# Swap by swap: an antibody Fv against a DUF2188 protein

The target is a DUF2188 domain-containing protein from Phyllobacteriaceae, or possibly one domain of it: MPTVYDKRQDPEGLWEVYDSESDEAVVVDGLPLSGLDESEADEAIEKLNRGELTSDNIPETARSGWPPTKDGL

The starting binder is an antibody Fv: VH: EVQLVQSGAEVKKPGASVKVSCKASGYTEGIRAAHWVRQAPGQGLEWIGGISLTLNLQFYRRKFQGRVTMTADTSTSTVYMELSSLRSEDTAVYYCARKDYGFISAAYWGQGTLVTVSS VL: DVQVTQSPSSLSASVGDRVTITCRSSESLKYYSTINLLSWYLHKPGKAPQLLIYEASNRASGVPDRFSGSGSGTDFTLTISSLQPEDFATYYCQQNKNIHITFGQGTKVEIK

This is the structural model for those sequences.
Amino acid sequence: MPTVYDKRQDPEGLWEVYDSESDEAVVVDGLPLSGLDESEADEAIEKLNRGELTSDNIPETARSGWPPTKDGL
Amino acid sequence: EVQLVQSGAEVKKPGASVKVSCKASGYTEGIRAAHWVRQAPGQGLEWIGGISLTLNLQFYRRKFQGRVTMTADTSTSTVYMELSSLRSEDTAVYYCARKDYGFISAAYWGQGTLVTVSS
Amino acid sequence: DVQVTQSPSSLSASVGDRVTITCRSSESLKYYSTINLLSWYLHKPGKAPQLLIYEASNRASGVPDRFSGSGSGTDFTLTISSLQPEDFATYYCQQNKNIHITFGQGTKVEIK
């Protein structure tokens, strides 16, 4: 299943980059991509959608059917 | 064993800039994020900003936006923080903190760098 | 930004006492419904901060088992089951749910 990364606003007008499949914030280098300004979110999405990065640090029990990332454990 | 060594103490006048370095030594292969945290006299810990090495993106606390720049030199395992337009309230001990994997918060801390801003 | 508030601001205790410190977040720190992105630190004057607990309840490497973390969502607790002389310090909670990390104001644990 292709992973689609997108952005959404919170009620305070800040941005979160999320994984459309899990509906959870994307994590890179242990940093949840939440509370961003729009330019930060757009730049992160661009880098993620190059297809070489995935969200890390997700426990297998919380992410049904996905293999663990080697960088997360 | 990872060790973080920061540059030495600095004394600056108001309006100047300071650049603090944080070099990692030892087993550094998994370090992918760095943070800068300060503590002013009598105050708690205050996050200044951070950098994702994977994304090559910096994230700054809003009150420092426009005055802080964070950079990294991966060939030397060193991260830098530069704070400009210094004020007396910027007097603090500045810490770098770097993390290994996962949601583990900062697991490695530098020794701290005292920056004193005085007339 | 996500705010975290600690209680109490300070406390006095004796060696051997059980100590509890609470941290409340302005919004839920849950991630994937099972992970709570809250950490606890110990800080002594002249020393770098030391990570004690990550993800609300996991002890960092080398942290004694007298330290434990609990809680979920917005309410969290650090417990020291039997206070030792080296545990007199200031303790901070810290949220890692938002990219803009915030620390609680600190709880100073002093000798009675």
């Amino acid at each position: 299943m292709p992973t689609v990364y997108d952005k959404r606003q919170d009620p305070e007008g800040l941005w979160e980059v999320y994984d459309s499949e899990s509906d959870e914030a994307v994590v890179v280098d242990g940093l949840p991509l939440s509370g961003l300004d729009e330019s930060e979110a757009d730049e992160a999405i661009e880098k993620l959608n190059r297809g070489e990065l995935t969200s890390d640090n997700i426990p297998e029990t919380a992410r049904s059917g996905w293999p663990p990332t080697k960088d997360g454990l | 064993e990872v060790q973080l060594v920061q540059s030495g103490a600095e004394v600056k006048k108001p309006g100047a800039s300071v650049k603090v370095s944080c070099k990692a030594s030892g087993y550094t292969e998994g370090i992918r994020a760095a943070h800068w945290v300060r503590q002013a006299p009598g105050q708690g810990l205050e996050w200044i900003g951070g950098i994702s090495l994977t994304l090559n993106l910096q994230f700054y606390r809003r009150k420092f936006q426009g005055r802080v720049t964070m950079t990294a030199d991966t060939s030397t395992s060193t991260v830098y923080m530069e704070l400009s337009s210094l004020r007396s309230e910027d007097t603090a001990v500045y810490y770098c903190a770097r993390k290994d994997y996962g949601f583990i918060s900062a697991a490695y801390w530098g020794q701290g760098t005292l920056v004193t801003v005085s007339s | 930004d996500v705010q975290v508030t600690q209680s109490p601001s300070s406390l006095s205790a004796s060696v051997g006492d059980r100590v509890t410190i609470t941290c409340r977040s302005s919004e839920s720190l849950k991630y994937y419904s099972t992970i709570n992105l809250l950490s606890w630190y110990l800080h002594k004057p002249g020393k770098a901060p030391q990570l004690l607990i990550y993800e609300a309840s996991n002890r960092a490497s080398g942290v004694p088992d007298r330290f434990s973390g609990s809680g979920s969502g917005t309410d969290f607790t650090l417990t020291i089951s039997s206070l030792q002389p080296e545990d007199f310090a200031t303790y901070y909670c810290q949220q890692n749910k938002n990219i803009h990390i915030t620390f609680g104001q600190g709880t100073k644990v002093e000798i009675k």

Heavy- and light-chain residues carry the prefixes H: and L:, and target residues carry none. Numbering runs sequentially along each chain. All structures and binding effects here are computed, not measured.

The site centres on a target loop running from Val27 to Asp37, with helical Glu40, Glu43, Ala44 and Lys47 nearby. In the starting design, our first lead, CDR-H2 hydrogen-bonds to Asp29 and CDR-L3 pairs its backbone with that of Ser34. The tyrosines of CDR-L1 rest against Glu24 and Ile58.

## Step 1: H:Thr54Gly, H:Phe103Leu, L:Thr34Val

Relative to the current lead, this variant is predicted to bind about the same, so it is set aside. Glycine gives up H:Thr54's hydrogen bonds to Asp29, and the pose shifts. Meanwhile H:Leu103 reaches Ile58 and L:Val34 meets Ala62, nonpolar contacts that may offset the loss.

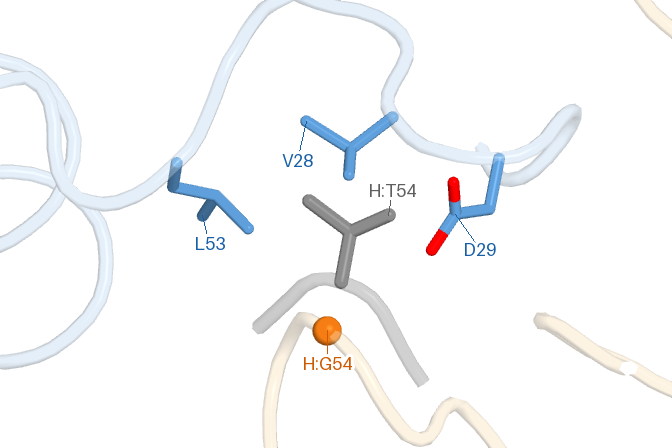
H:Thr54Gly, with the old side chain in gray, the new residue in orange and the target's Val28, Asp29 and Leu53 in blue. Dashes in these pictures mark polar contacts in a single prediction; the text follows the consensus of the predictions, so the two can differ.

## Step 2: H:Arg32Tyr, L:Asn96Pro, L:Ile99Leu

Carrying these swaps, the binder is impaired in predicted binding. H:Tyr32 only grazes Asp29, where arginine offered a complementary charge. L:Leu99 keeps the backbone bond to Ser34 but loses Leu36, while L:Pro96, like asparagine, just brushes Pro32. The pose also moves, costing H:Leu53 its backbone bond to Asp29.

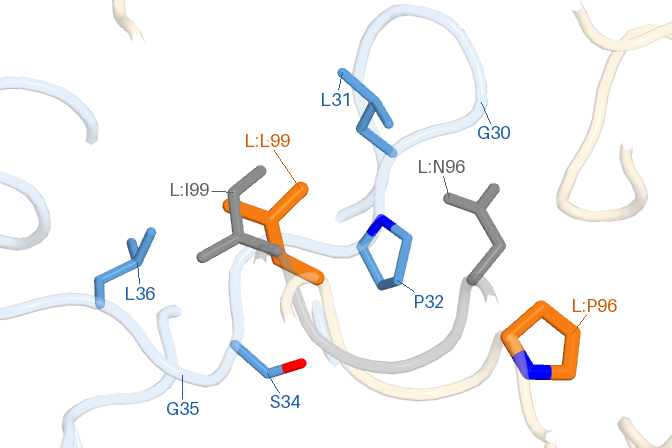
L:Ile99Leu and L:Asn96Pro beside the target's Leu31, Pro32, Ser34 and Leu36.

## Step 3: L:Asn98Thr, L:His100Asn

This variant shows far poorer predicted binding and cannot be placed reliably on the target. Both original residues touch only lightly around Gly35, so their contacts do not explain the drop. They flank L:Ile99 and may help hold its backbone against Ser34.

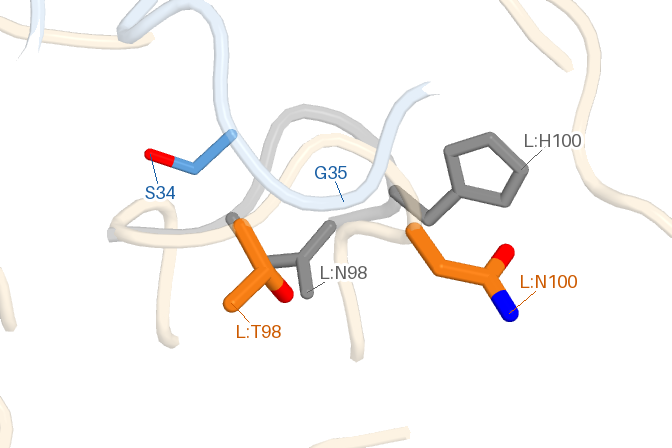
L:Asn98Thr and L:His100Asn laid onto the earlier pose, near the target's Ser34 and Gly35.

## Step 4: H:Thr54Asn, L:Asn96Leu, L:Ile99Leu

Against the current lead, this combination is expected to bind far worse. No dependable pose emerges, so any reason is tentative. Asparagine may fit Asp29 less well than threonine does, and leucine, branching farther from the backbone than isoleucine, may unsettle the pairing with Ser34.

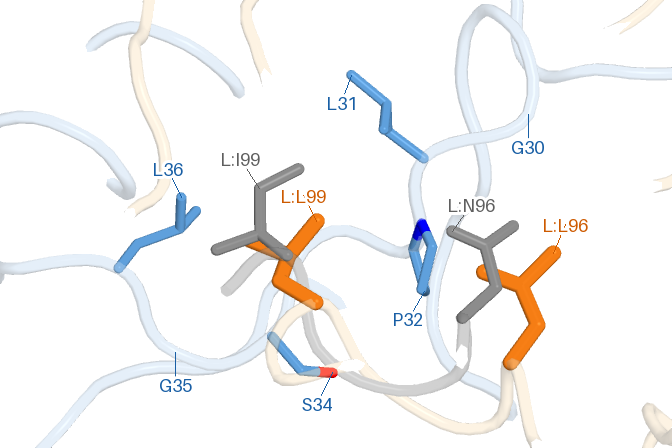
L:Ile99Leu and L:Asn96Leu with the target's Leu31, Pro32, Ser34 and Leu36.

## Step 5: H:Thr54Ser, L:Ile99Val

With these swaps, the binder is improved in predicted binding and becomes the current lead. Each side chain loses a carbon but keeps its character. H:Ser54 retains the hydrogen bonds to Asp29 while letting go of Val28 and Leu53. L:Val99 keeps the Ser34 backbone bond and the Leu36 contact but leaves Leu31.

Nearby, H:Leu57 moves from Glu43 and Ala44 to Glu40, and H:Ile104 settles against Gly30. Less bulk may let the loops seat more comfortably, though neither swap can be credited alone.

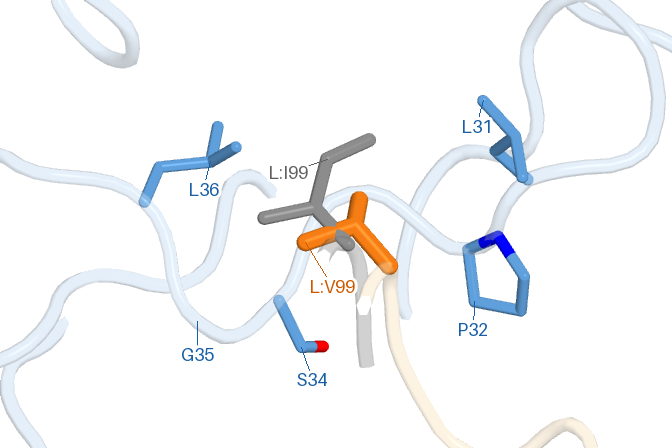
L:Ile99Val among the target's Leu31, Pro32, Ser34 and Leu36.

## Step 6: H:Phe103Val, L:Ile35Leu, L:Ser61Asp

This variant shows poorer computed binding than the new lead. H:Val103 loses a faint touch on Gly30, L:Leu35 trades Pro59 for Ala62, and L:Asp61 stays clear of the target. H:Arg32 even gains a salt bridge to Asp56, so the contacts offer no clear explanation.

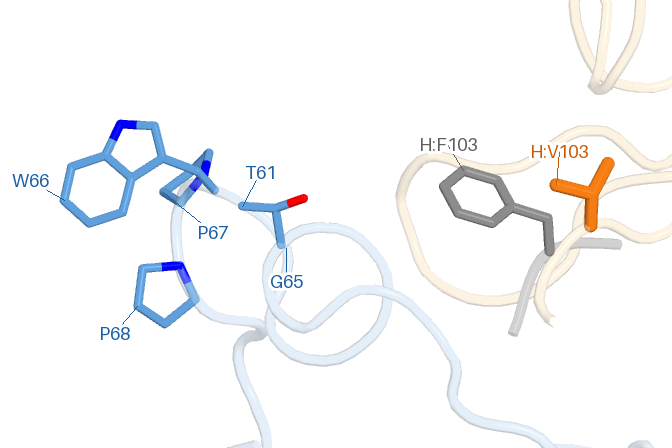
H:Phe103Val near the target's Thr61, Trp66 and Pro68.

## Step 7: H:Arg32His, H:Phe103Asp

Relative to the current lead, this pair is predicted to bind far worse. H:His32 still lies against Asp29, but H:Asp103 finds no lasting partner, and in the shifted pose H:Lys99 and H:Ile104 leave Gly30. Removing a positive charge while adding a negative one plausibly suits this acidic site badly.

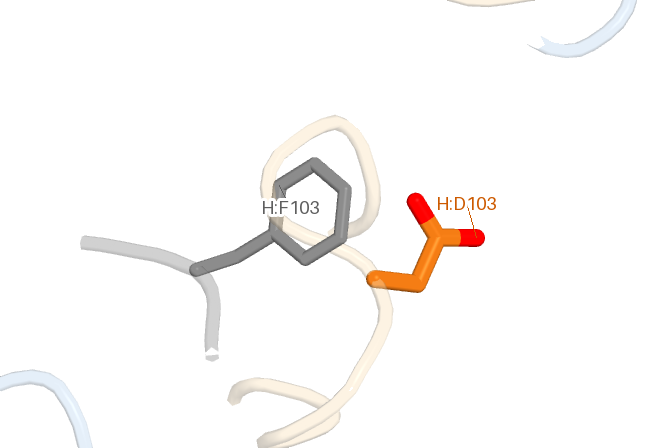
H:Phe103Asp, with the old binder laid onto the new pose and no target residue close enough to draw.

## Step 8: H:Ser52Lys, L:Tyr54Asp

Carrying these swaps, the binder is severely impaired in modelled binding and has no trustworthy pose. In the lead, H:Ser52 hydrogen-bonds to Asp29, and lysine may be too long for that space despite its attractive charge. Framework residue L:Tyr54 has no stable target contact, but its replacement could matter indirectly.

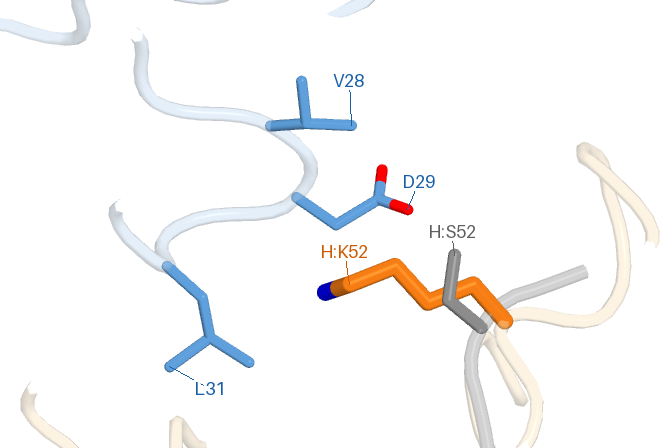
H:Ser52Lys beside the target's Val28, Asp29 and Leu31.

## Step 9: H:Phe103Ile, H:Ile104Met, L:Asn96Tyr

This variant shows essentially unchanged predicted binding, and the lead stays. H:Met104 keeps Gly30 and exchanges Ile58 for Val27, one nonpolar partner for another. H:Ile103 loses only a marginal contact, and L:Tyr96 skims Pro32 as asparagine did.

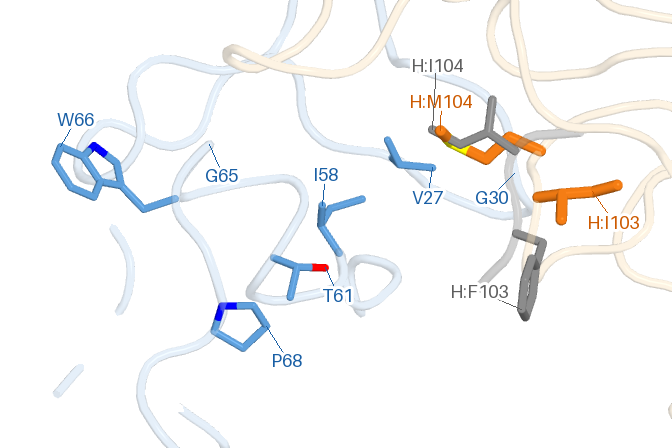
H:Ile104Met and H:Phe103Ile with the target's Val27, Gly30, Ile58 and Trp66.

## Step 10: H:Lys99Leu, H:Ala107Met

Compared with the current lead, this pair is expected to bind about the same and is not kept. Leucine cannot make lysine's hydrogen bond to the Gly30 backbone, but it lies against both Gly30 and Leu31, which may compensate. H:Met107, like alanine, makes no persistent contact.

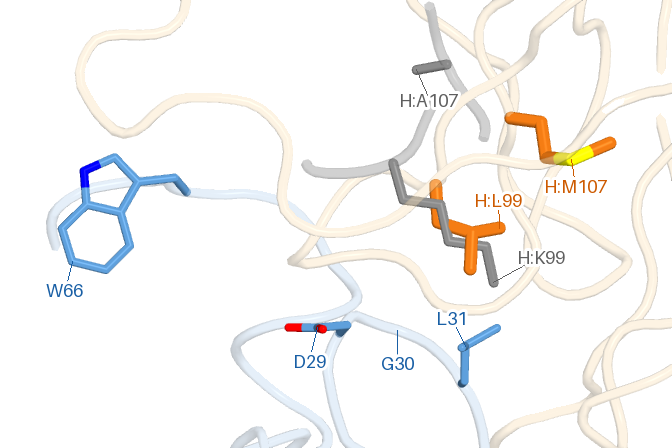
H:Lys99Leu and H:Ala107Met with the target's Asp29, Gly30, Leu31 and Trp66.

## Step 11: H:His35Trp, H:Phe103Tyr, H:Ala107Lys

With these swaps, predicted binding is impaired. The larger side chains gain little: H:Trp35 still only grazes Leu31, H:Tyr103 brushes Gly30 and Trp66, and H:Lys107 finds no partner. The pose shifts and H:Ala33 loses Asp29, perhaps because the added bulk displaces the loops.

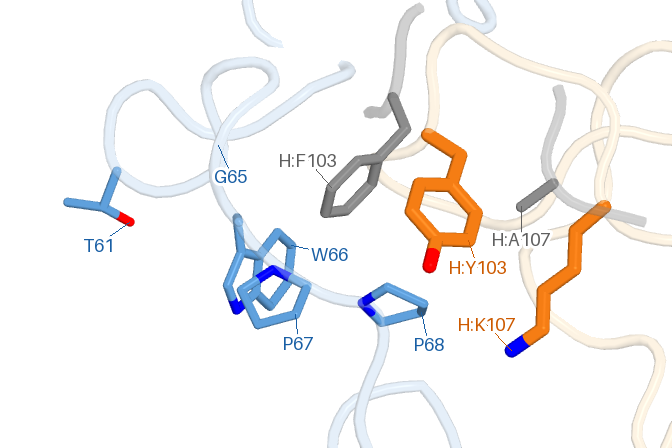
H:Phe103Tyr and H:Ala107Lys near the target's Thr61, Trp66 and Pro68.

## Step 12: L:Leu37Ile, L:Ala60Glu, L:Asn98Asp

This variant shows poorer predicted binding. The pose moves, yet the swapped positions behave much as before, with L:Asp98 against Ser34, L:Ile37 faintly touching Pro32 and L:Glu60 out of contact. Longer-range repulsion between the added carboxylates and the acidic target is a possible cause.

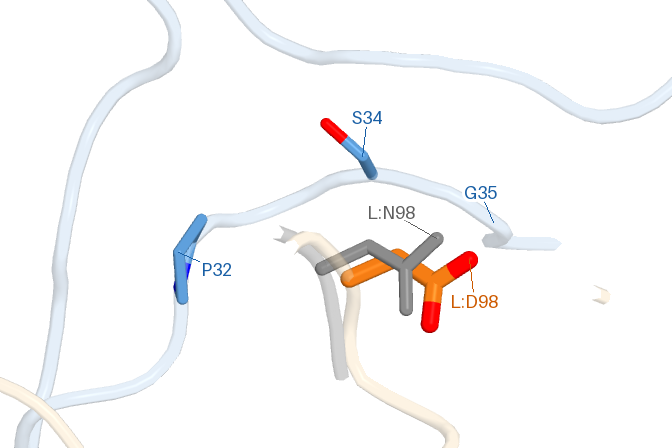
L:Asn98Asp beside the target's Pro32, Ser34 and Gly35.

## Step 13: H:Ala107Leu, L:His100Leu

Relative to the current lead, these swaps are predicted to weaken binding. L:Leu100 loses histidine's light touch on Gly35, H:Leu107 stays off the target, and L:Thr34 gains a hydrogen bond to the Thr61 backbone. These small changes leave the decline unexplained.

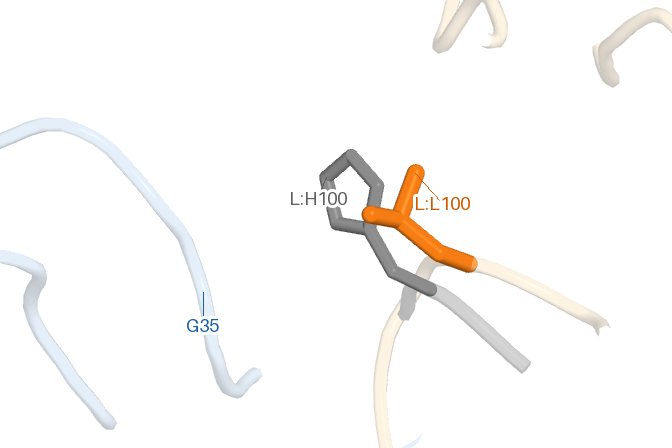
L:His100Leu near the target's Gly35.

## Step 14: H:Ser54Thr, L:Tyr31Phe, L:His100Asn

Carrying this set, the binder is greatly impaired in computed binding. Lacking a hydroxyl, L:Phe31 loses the hydrogen bond to the Ala25 backbone, along with contacts to Glu24 and Ile58. H:Thr54 keeps its side-chain bond to Asp29 but loses the backbone one. L:Asn100 only brushes Leu14 and Gly35, though its presence in step 3 makes it a suspect too.

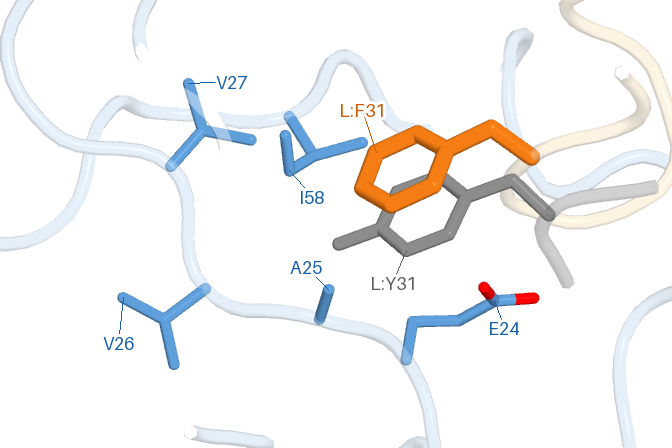
L:Tyr31Phe with the target's Glu24, Ala25, Val27 and Ile58.

## Step 15: H:Leu57Met, L:His100Arg, L:Ile101Arg

This variant shows better predicted binding and becomes the current lead. Where histidine hardly reached Gly35, L:Arg100 hydrogen-bonds to its backbone and forms a salt bridge with Glu40. L:Arg101 bonds to the Gly30 backbone from a previously idle position. Arginine's length, positive charge and hydrogen-bond donors suit a surface of carboxylates and exposed carbonyls.

Flexible H:Met57 extends along Glu40, Glu43 and Ala44, whereas leucine met only Glu40. In addition, H:Arg62 gains a salt bridge to Asp37, and H:Asn56 a backbone bond to Lys47. Any of the swaps could contribute, and all are carried forward.

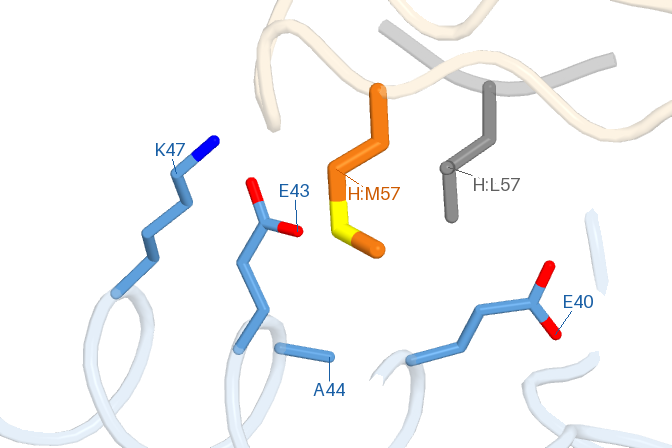
H:Leu57Met alongside the target's Glu40, Glu43, Ala44 and Lys47.

## Step 16: H:Ser52Phe, H:Leu55Val

Against the new lead, this pair is predicted to bind worse. H:Phe52 leans on Leu31 but cannot replace serine's hydrogen bond to Asp29, and H:Val55 trades Leu33 for Leu53. As the pose shifts, H:Leu53 and H:Ser54 lose their backbone bonds to Asp29. As in step 8, a large replacement for H:Ser52 may crowd the aspartate out.

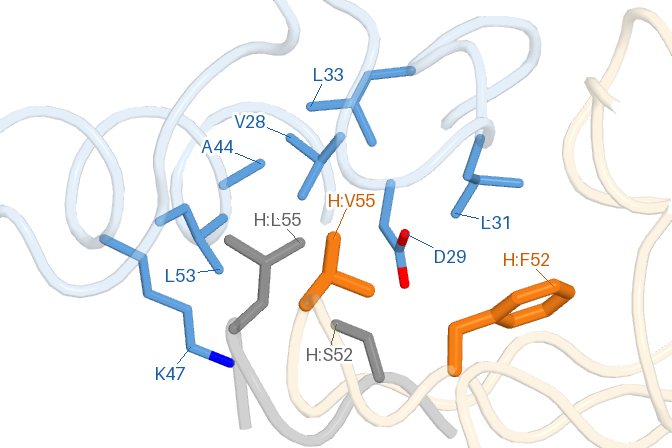
H:Leu55Val and H:Ser52Phe with the target's Asp29, Leu31, Leu33 and Leu53.

## Step 17: H:Lys99Val, L:Tyr32His

With these swaps, modelled binding is about unchanged, so the lead stands. H:Val99 largely withdraws from Asp29 and Gly30. L:His32 still meets Glu24 but loses the backbone bond to it and the Ile58 contact. The salt bridges to Asp29 and Asp37 also go, perhaps balanced by new contacts from CDR-H3 to Ile58, Arg63 and Trp66.

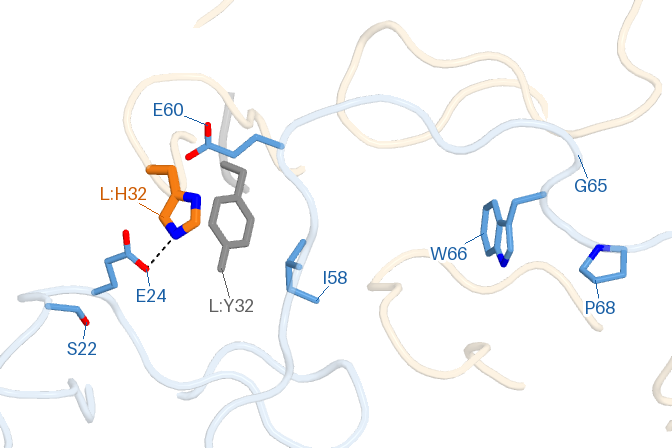
L:Tyr32His near the target's Ser22, Glu24, Ile58 and Trp66.

## Step 18: H:Arg32His, L:Tyr32Leu

This variant shows roughly unchanged predicted binding and is not adopted. H:His32 loses the salt bridge to Asp29, and L:Leu32 rests on Glu24 without tyrosine's backbone bond or its Ile58 contact. Those interactions appear dispensable here. That casts suspicion on H:Phe103Asp in step 7, although the lead has changed since.

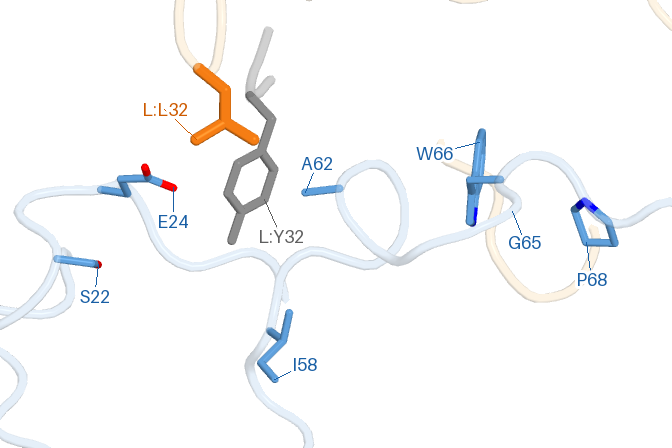
L:Tyr32Leu near the target's Ser22, Glu24, Ile58 and Ala62.

## The final design

The best design comes from step 15 and carries H:Thr54Ser, H:Leu57Met, L:Ile99Val, L:His100Arg and L:Ile101Arg. It is predicted to bind far better than the start, through a confidently modelled interface.

Its sequence is: VH: EVQLVQSGAEVKKPGASVKVSCKASGYTEGIRAAHWVRQAPGQGLEWIGGISLSLNMQFYRRKFQGRVTMTADTSTSTVYMELSSLRSEDTAVYYCARKDYGFISAAYWGQGTLVTVSS VL: DVQVTQSPSSLSASVGDRVTITCRSSESLKYYSTINLLSWYLHKPGKAPQLLIYEASNRASGVPDRFSGSGSGTDFTLTISSLQPEDFATYYCQQNKNVRRTFGQGTKVEIK

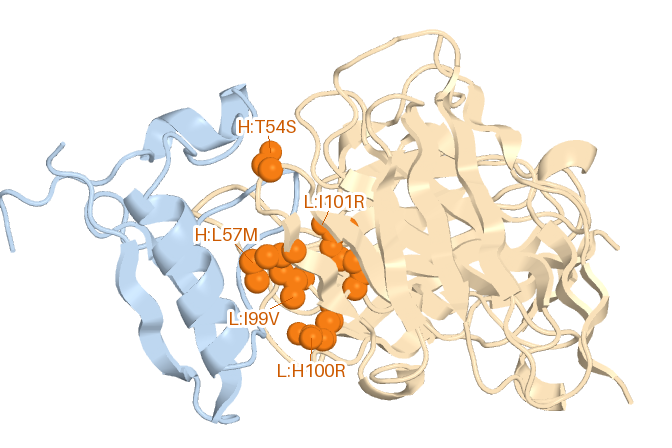
The final complex, with the target in pale blue, the binder in pale orange and the side chains that differ from the start as orange spheres.

## What this target wants

The predictions favor a compact nest of hydrogen bonds around Asp29, built from the small hydroxyl side chains of H:Ser52 and H:Ser54 and the CDR-H2 backbone. Beside it, they favor nonpolar H:Leu55, H:Met57 and H:Phe59 covering the target's loop and helix. In CDR-L3, the preferred arrangement is a small, beta-branched L:Val99 paired with the target backbone, followed by long, positive L:Arg100 and L:Arg101 reaching Glu40, Gly35 and Gly30. L:Tyr31 holds the edge at Ala25 with its ring and hydroxyl.

The predictions disfavor bulky replacements for H:Ser52, leucine at L:99, asparagine or leucine at L:100, and added acidic residues. H:Lys99 and L:Tyr32 appear more forgiving. Because every swap comes with others, these preferences are inferences, but together they favor keeping side chains small where backbones approach closely and placing positive charge where it has room to reach the target.